# Designing a nanobody against a Nakamurella MmcQ/YjbR family protein

The target is an MmcQ/YjbR family DNA-binding protein from Nakamurella.

Target sequence: MSRAPAVVMDRVARMCLALPDTTVRPAHGAPAYQIRAKTFATVMDDHHGSGRTELWIKGAPGAQREWVDSGGGKYYVPSYVGPTGWIGAWLDIDVDWPAIGELLVEGYLIQSGRRATERQDPVALLSGILELR

Starting nanobody, numbered sequentially along its chain: QVQLQESGGGLVQPGGSLRLSCSASGSIIDMYSLGWYRQALGKQRELVANINVFGRVTYIDSVKGRFTISRDNAKNMVYLQMNSLKPEDTAVYFCNASNRYLRGGHDANHYWGQGTQVTVSS

A model of the two together, with the target as the first chain:
């Protein structure tokens, strides 16, 4: 448990920053990954004294319920941003990296805007970020 | 614009099988999540199965293990194989395509077929 948070948080950072034009800035003491100044993912360690490592990702319409209901406890409705469709994912478990990659690509595309989204290939984006080690 | 046309509905006995097909017009169907919804008489339309752009499938609990969704992007087709059919599966089945990556406008991003009737009766 003690070394897993740094490793998984670093992998999420590398995956996010490999998406075109993605930047990172601190928000409320945690890294926020942004495209066109809009946050699509944030990673938190020990948020509000939880002892947990968490990823919050902007969800597509209806995606929050799909992921939470089918994910076997790996996904949840986060505080504060949950009502706007964000999806929480636990990073202090045996992480399903292909699933995390899908969530990151979807959140990135949502926040990229209509024209950018229509010109990008989601499968190519996913392959690129999953090939990172 | 995406246009969708369903086929393969019909009358079948309980325990029988049907395969629904949906052909899509449009050059970018592989950028869409594809799904099947159904609407029984007097009820709201409900999701049955979805397959996203990555190939991840989702089913409602009542059809898991009996129904299989698949897509063939080269042919612009989506399919629903329905096995072990029950009378409660009786409904009009609709093919759906959606680009759910668009921020804030999810209802405007759905395309629907006209539906095909499935009737499961003795």
């Amino acid at each position: 448990m003690s070394r897993a948070p740094a490793v998984v948080m670093d992998r999420v950072a590398r995956m996010c920053l490999a998406l075109p034009d993605t930047t990172v800035r601190p928000a409320h003491g945690a890294p926020a990954y942004q495209i066109r100044a809009k946050t699509f993912a944030t990673v938190m360690d020990d948020h509000h004294g939880s002892g947990r490592t968490e990823l919050w990702i902007k969800g597509a319409p209806g995606a929050q319920r799909e992921w939470v209901d089918s994910g076997g406890g790996k996904y949840y409705v986060p505080s504060y941003v949950g009502p706007t469709g964000w999806i929480g994912a636990w990073l202090d478990i045996d992480v399903d990296w292909p699933a995390i990659g899908e969530l990151l690509v979807e959140g990135y595309l949502i926040q990229s805007g209509r024209r950018a989204t229509e010109r990008q290939d989601p499968v190519a984006l996913l392959s690129g970020i999953l090939e990172l080690r | 614009q995406v246009q969708l046309q369903e086929s393969g509905g019909g009358l079948v006995q309980p325990g029988g099988s049907l395969r629904l097909s949906c052909s899509a017009s449009g050059s970018i169907i592989d950028m869409y999540s594809l799904g099947w919804y159904r609407q029984a008489l007097g009820k709201q339309r409900e999701l049955v199965a979805n397959i996203n752009v990555f190939g991840r499938v989702t089913y409602i609990d009542s059809v898991k293990g009996r129904f299989t969704i698949s897509r063939d992007n080269a042919k612009n087709m989506v399919y629903l194989q329905m096995n072990s059919l029950k009378p409660e599966d009786t409904a009009v089945y609709f093919c759906n395509a959606s680009n759910r990556y668009l921020r804030g406008g999810h209802d405007a991003n759905h395309y629907w077929g006209q539906g095909t009737q499935v009737t499961v009766s003795s």

Every structure and binding outcome described here is computed rather than measured.

## Design 1: F54Y

F54Y, in CDR2, is predicted to be neutral, so the starting nanobody remains the running best. Both rings lie against target Glu102, Val105, Glu106, Pro122, Val123 and Leu126. This largely nonpolar patch seems to accept the added hydroxyl without benefit. Elsewhere, binder Leu102 and Arg103 lose their contacts.

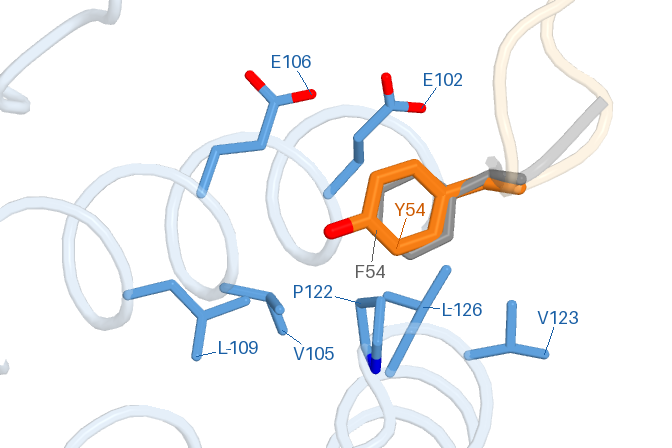
F54Y, with the old side chain gray, the new one orange and target residues, including Val105, Pro122 and Leu126, blue. The close-ups each come from a single predicted structure, whose polar contacts are dashed; the discussion ignores those that don't recur across predictions.

## Design 2: N99Y/L102R

The calculation favors N99Y/L102R, and both CDR3 mutations enter the running best. Binder Asn99 has no steady partner, whereas Tyr99 rests against target Thr117. Binder Leu102 touches target Arg114, and its replacement puts like charges close together. The tyrosine contact may outweigh that repulsion, but neither mutation is tested alone.

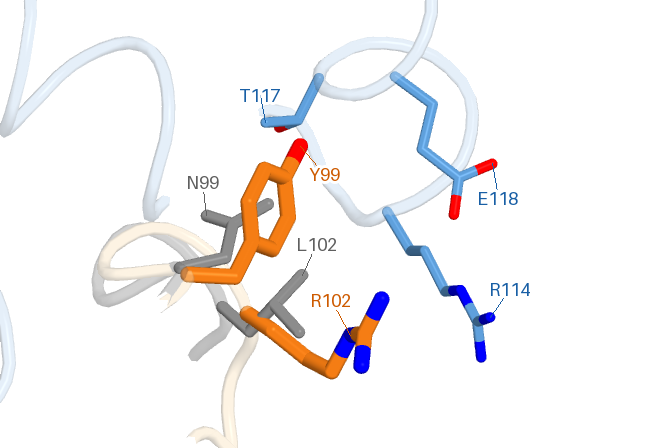
N99Y/L102R near target Arg114, Thr117 and Glu118.

## Design 3: F54I/Y101G

F54I/Y101G is strongly disfavored by the calculation. In the running best, binder Phe54 covers its nonpolar patch, while Tyr101 in CDR3 contacts target Glu106, Leu109, Ile110, Thr117 and Pro122. With both rings gone, the nanobody cannot be placed reliably, and either loss could be responsible.

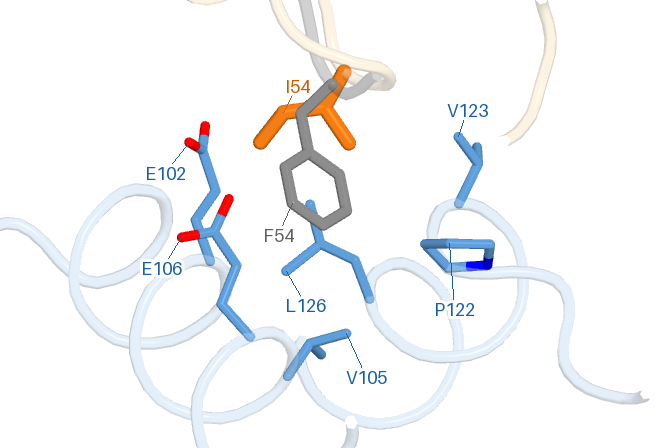
F54I laid onto the earlier pose, beside target Val105, Pro122 and Leu126.

## Design 4: R100A/Y101F

R100A/Y101F is predicted to be highly deleterious. Binder Arg100 touches target Ala60 and forms salt bridges with target Glu66 and Glu106. Alanine cannot pair with those acids, and phenylalanine removes the hydroxyl next door. No reliable complex emerges. Lost charge pairing is a plausible cause, although this design cannot separate the mutations.

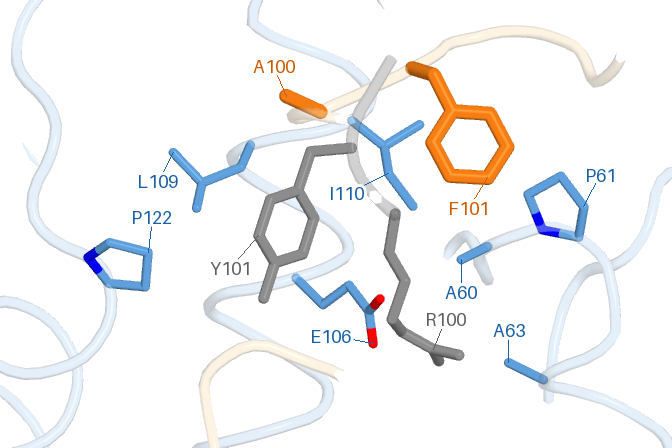
R100A/Y101F with target Ala60, Glu106, Leu109 and Ile110.

## Design 5: F54S

The calculation strongly disfavors F54S and leaves the binding geometry uncertain. Serine is small and polar, so it probably cannot cover target Val105, Pro122, Val123 and Leu126 as the phenyl ring does.

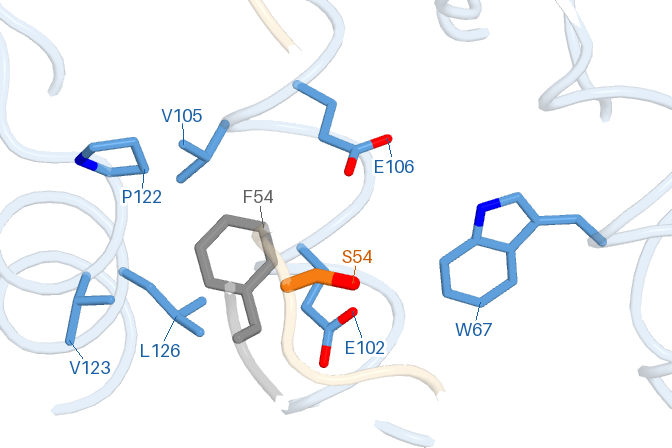
F54S superimposed on the earlier pose, with target Val105, Val123 and Leu126.

## Design 6: R56I

For R56I, in CDR2, the predicted effect is severely deleterious. Binder Arg56 lies against target Trp67 and Ala99 and forms a salt bridge with target Glu102. The mutant has no dependable placement, which suggests that a short hydrophobic branch cannot replace arginine's reach and charge.

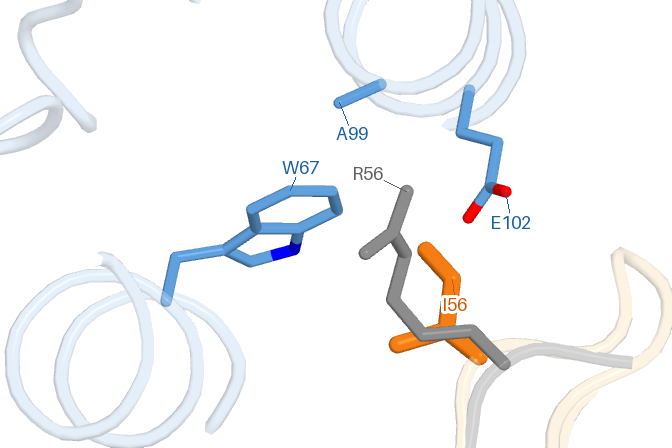
R56I laid onto the earlier pose, near target Trp67, Ala99 and Glu102.

## Design 7: F54V

F54V is heavily disfavored by the calculation, with no trustworthy arrangement of the partners. Valine is nonpolar but much shorter than phenylalanine. Hydrophobicity alone therefore seems insufficient for the patch around target Val105 and Leu126.

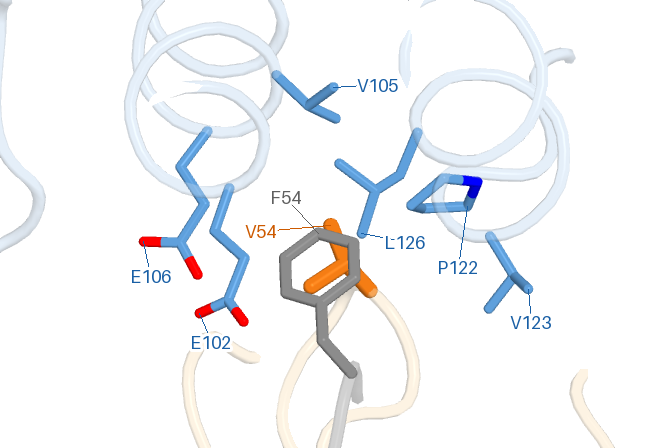
F54V facing target Val105, Pro122, Val123 and Leu126.

## Design 8: R100H/Y101N

Together, R100H/Y101N are predicted to be strongly deleterious, and the nanobody's position becomes uncertain. Histidine, shorter and mostly uncharged, is unlikely to keep the salt bridges to target Glu66 and Glu106. Asparagine offers little nonpolar surface to target Leu109 and Ile110. Either change might explain the result.

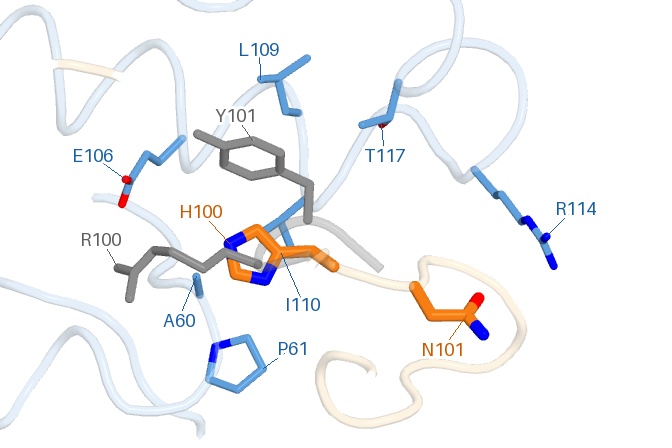
R100H/Y101N overlaid on the earlier pose, with target Glu106, Leu109 and Ile110.

## Design 9: Y101P

The calculation sharply disfavors Y101P and finds no convincing complex. Proline removes the ring that meets target Leu109 and Ile110. It also restricts the backbone, so the cost may reflect a distorted CDR3 as well as lost contact.

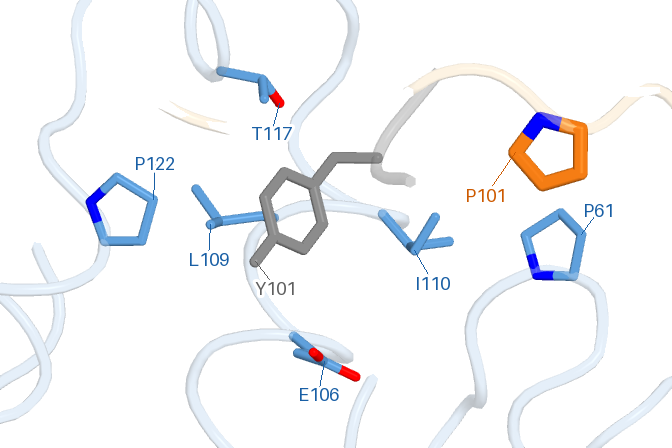
Y101P laid onto the earlier pose, beside target Leu109, Ile110 and Thr117.

## Design 10: Y101R/R102L

Y101R/R102L is predicted to be very deleterious. Binder position 102 regains its original leucine, removing the charge near target Arg114, while position 101 trades its ring for a charged chain. That chain may suit target Leu109 and Ile110 poorly, but no reliable structure is available to confirm this.

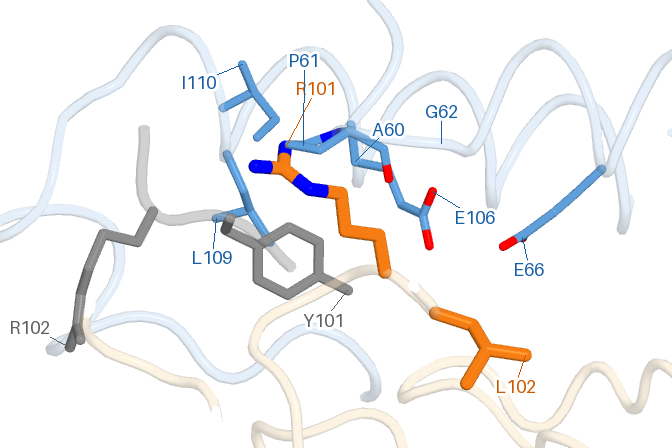
Y101R/R102L superimposed on the earlier pose, near target Pro61, Glu106 and Ile110.

## Design 11: D30N

D30N, in CDR1, is predicted to be beneficial and joins N99Y/L102R in the running best. Binder Asp30 has no steady contact, while Asn30 grazes target Thr117 and Glu118. Removing a negative charge plausibly eases the approach to that glutamate.

The whole nanobody also shifts. Its Tyr32 now meets target Ala60, Ala63 and Glu106, while binder Met31 leaves target Pro122, binder Tyr99 leaves target Thr117, and binder Arg100 loses its salt bridge to target Glu66. A small mutation can thus rearrange much of a modelled interface.

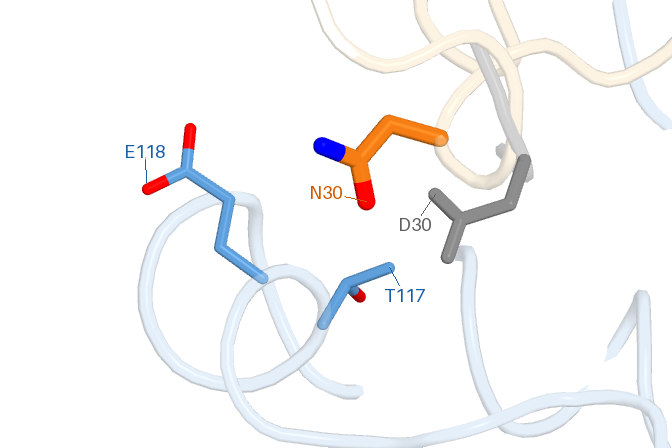
D30N near target Thr117 and Glu118, with the old binder laid onto the new pose.

## Design 12: R102V

The calculation strongly disfavors R102V. Binder Arg102 now only brushes target Pro61, and valine has no steady partner, a difference that hardly explains the penalty. The effect may be indirect: binder Tyr101 loses a hydrogen bond to target Thr117, and binder Arg103 approaches the like charge of target Lys38.

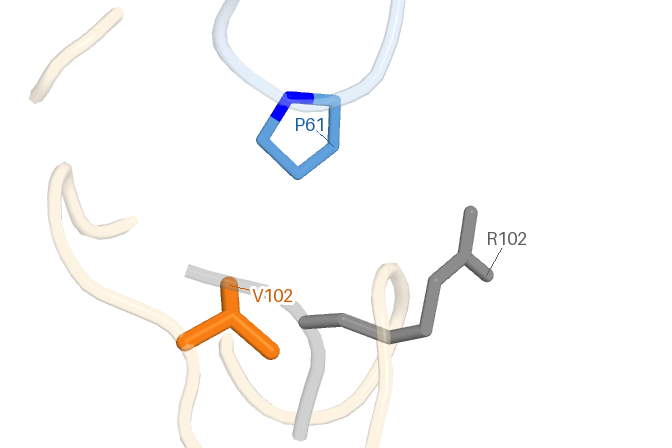
R102V beside target Pro61.

## Design 13: F54K

A large deleterious effect is predicted for F54K, and no binding mode is well supported. Lysine replaces a flat ring with a flexible, charged chain. Although target Glu102 and Glu106 border the patch, covering its nonpolar residues appears to matter more than offering an opposite charge.

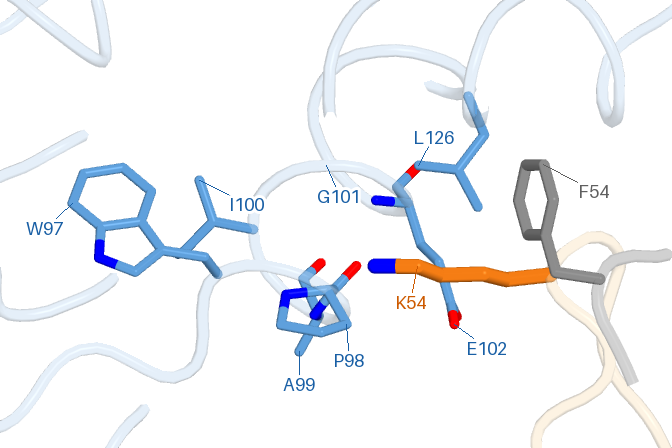
F54K overlaid on the earlier pose, with target Ala99, Glu102 and Leu126.

## Design 14: S33F

S33F, in CDR1, is greatly disfavored by the calculation. Binder Ser33 lightly touches target Glu66, whereas phenylalanine finds no steady contact. Binder Arg56 also loses its packing against target Ala99 and Glu102, and binder Tyr101 its hydrogen bond to target Thr117. The added bulk probably disturbs how the loops sit.

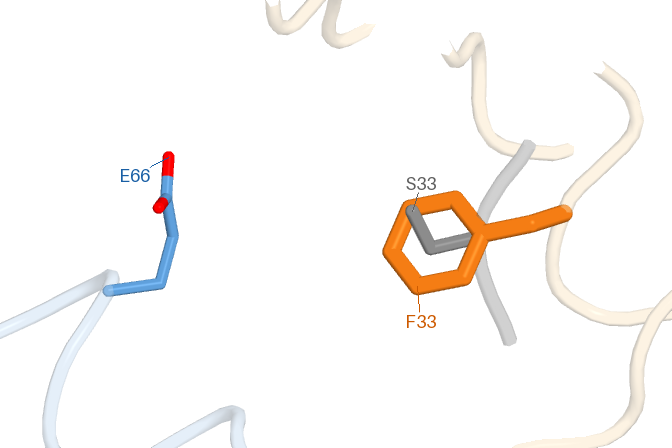
S33F near target Glu66.

## Design 15: Y101F

The calculation favors Y101F, which is carried into the running best. The ring keeps its contacts with target Ile110, Gly113 and Arg114, but hydrogen bonds to the target's Gly113 backbone and Thr117 disappear. Meanwhile, target Glu118 gains a contact with binder Ile29 and a hydrogen bond with binder Asn30, which may more than compensate.

This points toward R100A as the problem in design 4, although the background and pose have since changed.

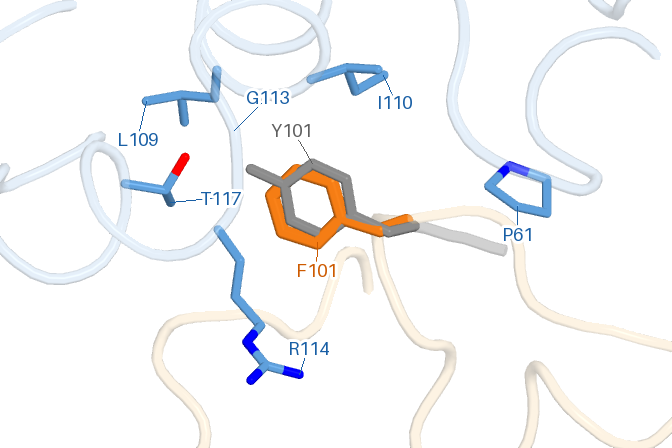
Y101F with target Ile110, Gly113, Arg114 and Thr117.

## Design 16: M31L

M31L is predicted to be strongly deleterious. Binder Met31 has no steady partner, while leucine reaches target Thr117, Glu118 and Pro122. The nanobody shifts, and target Glu118 gains binder Ile28 but loses binder Ile29 and Asn30. Binder Tyr32 also leaves target Ala60. The new contacts apparently cost a better overall arrangement.

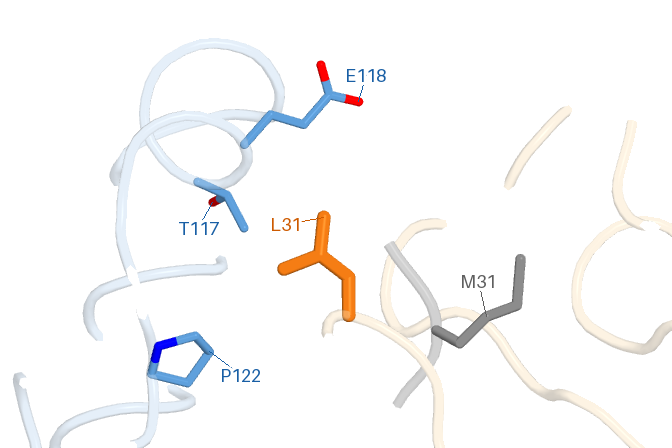
M31L near target Thr117, Glu118 and Pro122, with the old binder laid onto the new pose.

## Design 17: I28T

I28T is disfavored by the calculation. Neither side chain steadily touches the target, so direct contacts do not explain this. The pose moves, breaking the same binder Ile29, Asn30 and Tyr32 contacts as in design 16. Binder Met31, Arg100 and Phe101 gain interactions with target Pro122, Glu66 and Glu106, respectively, apparently without making up the loss.

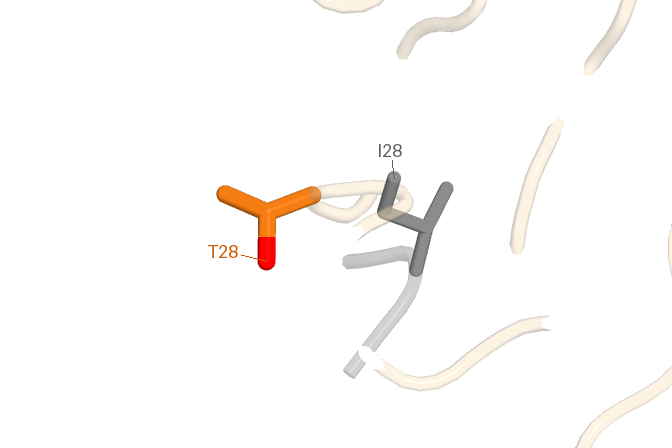
I28T, with the old binder laid onto the new pose and no target residue close enough to draw.

## What the target wants from a binder

The overall best is design 15, carrying D30N/N99Y/Y101F/L102R. The calculation favors it strongly over the starting nanobody and models its interface with confidence.

Final sequence: QVQLQESGGGLVQPGGSLRLSCSASGSIINMYSLGWYRQALGKQRELVANINVFGRVTYIDSVKGRFTISRDNAKNMVYLQMNSLKPEDTAVYFCNASYRFRRGGHDANHYWGQGTQVTVSS

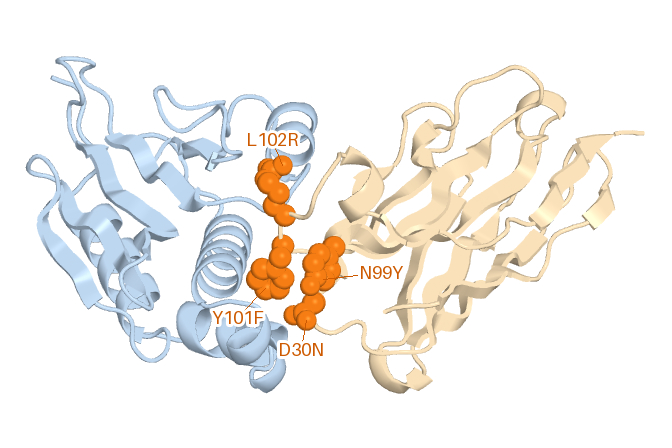
The final complex, with the target pale blue, the binder pale orange and the mutated side chains as orange spheres.

In CDR2, the predictions favor an aromatic ring at position 54, covering target Val105, Pro122, Val123 and Leu126. They also favor arginine at 56, lying against target Trp67 and pairing with target Glu102. Binder Asn50 and Asn52, never varied, hydrogen-bond to target Glu66 and Glu102, respectively.

In CDR3, the preferred arrangement has binder Arg100 pairing with target Glu106 and binder Phe101 against target Ile110, Gly113 and Arg114, though position 100 is never changed alone. Arginine is favored over valine at 102 despite little direct contact. In CDR1, the predictions favor neutral Asn30, which joins Ile29 at target Glu118, while binder Tyr32 engages target Ala60, Ala63, Trp67 and Glu106.

The predictions argue against small or charged residues at binder position 54, isoleucine at 56, proline at 101 and a bulky ring at 33. They also discourage M31L and I28T, which shift the pose and separate binder Ile29 and Asn30 from target Glu118.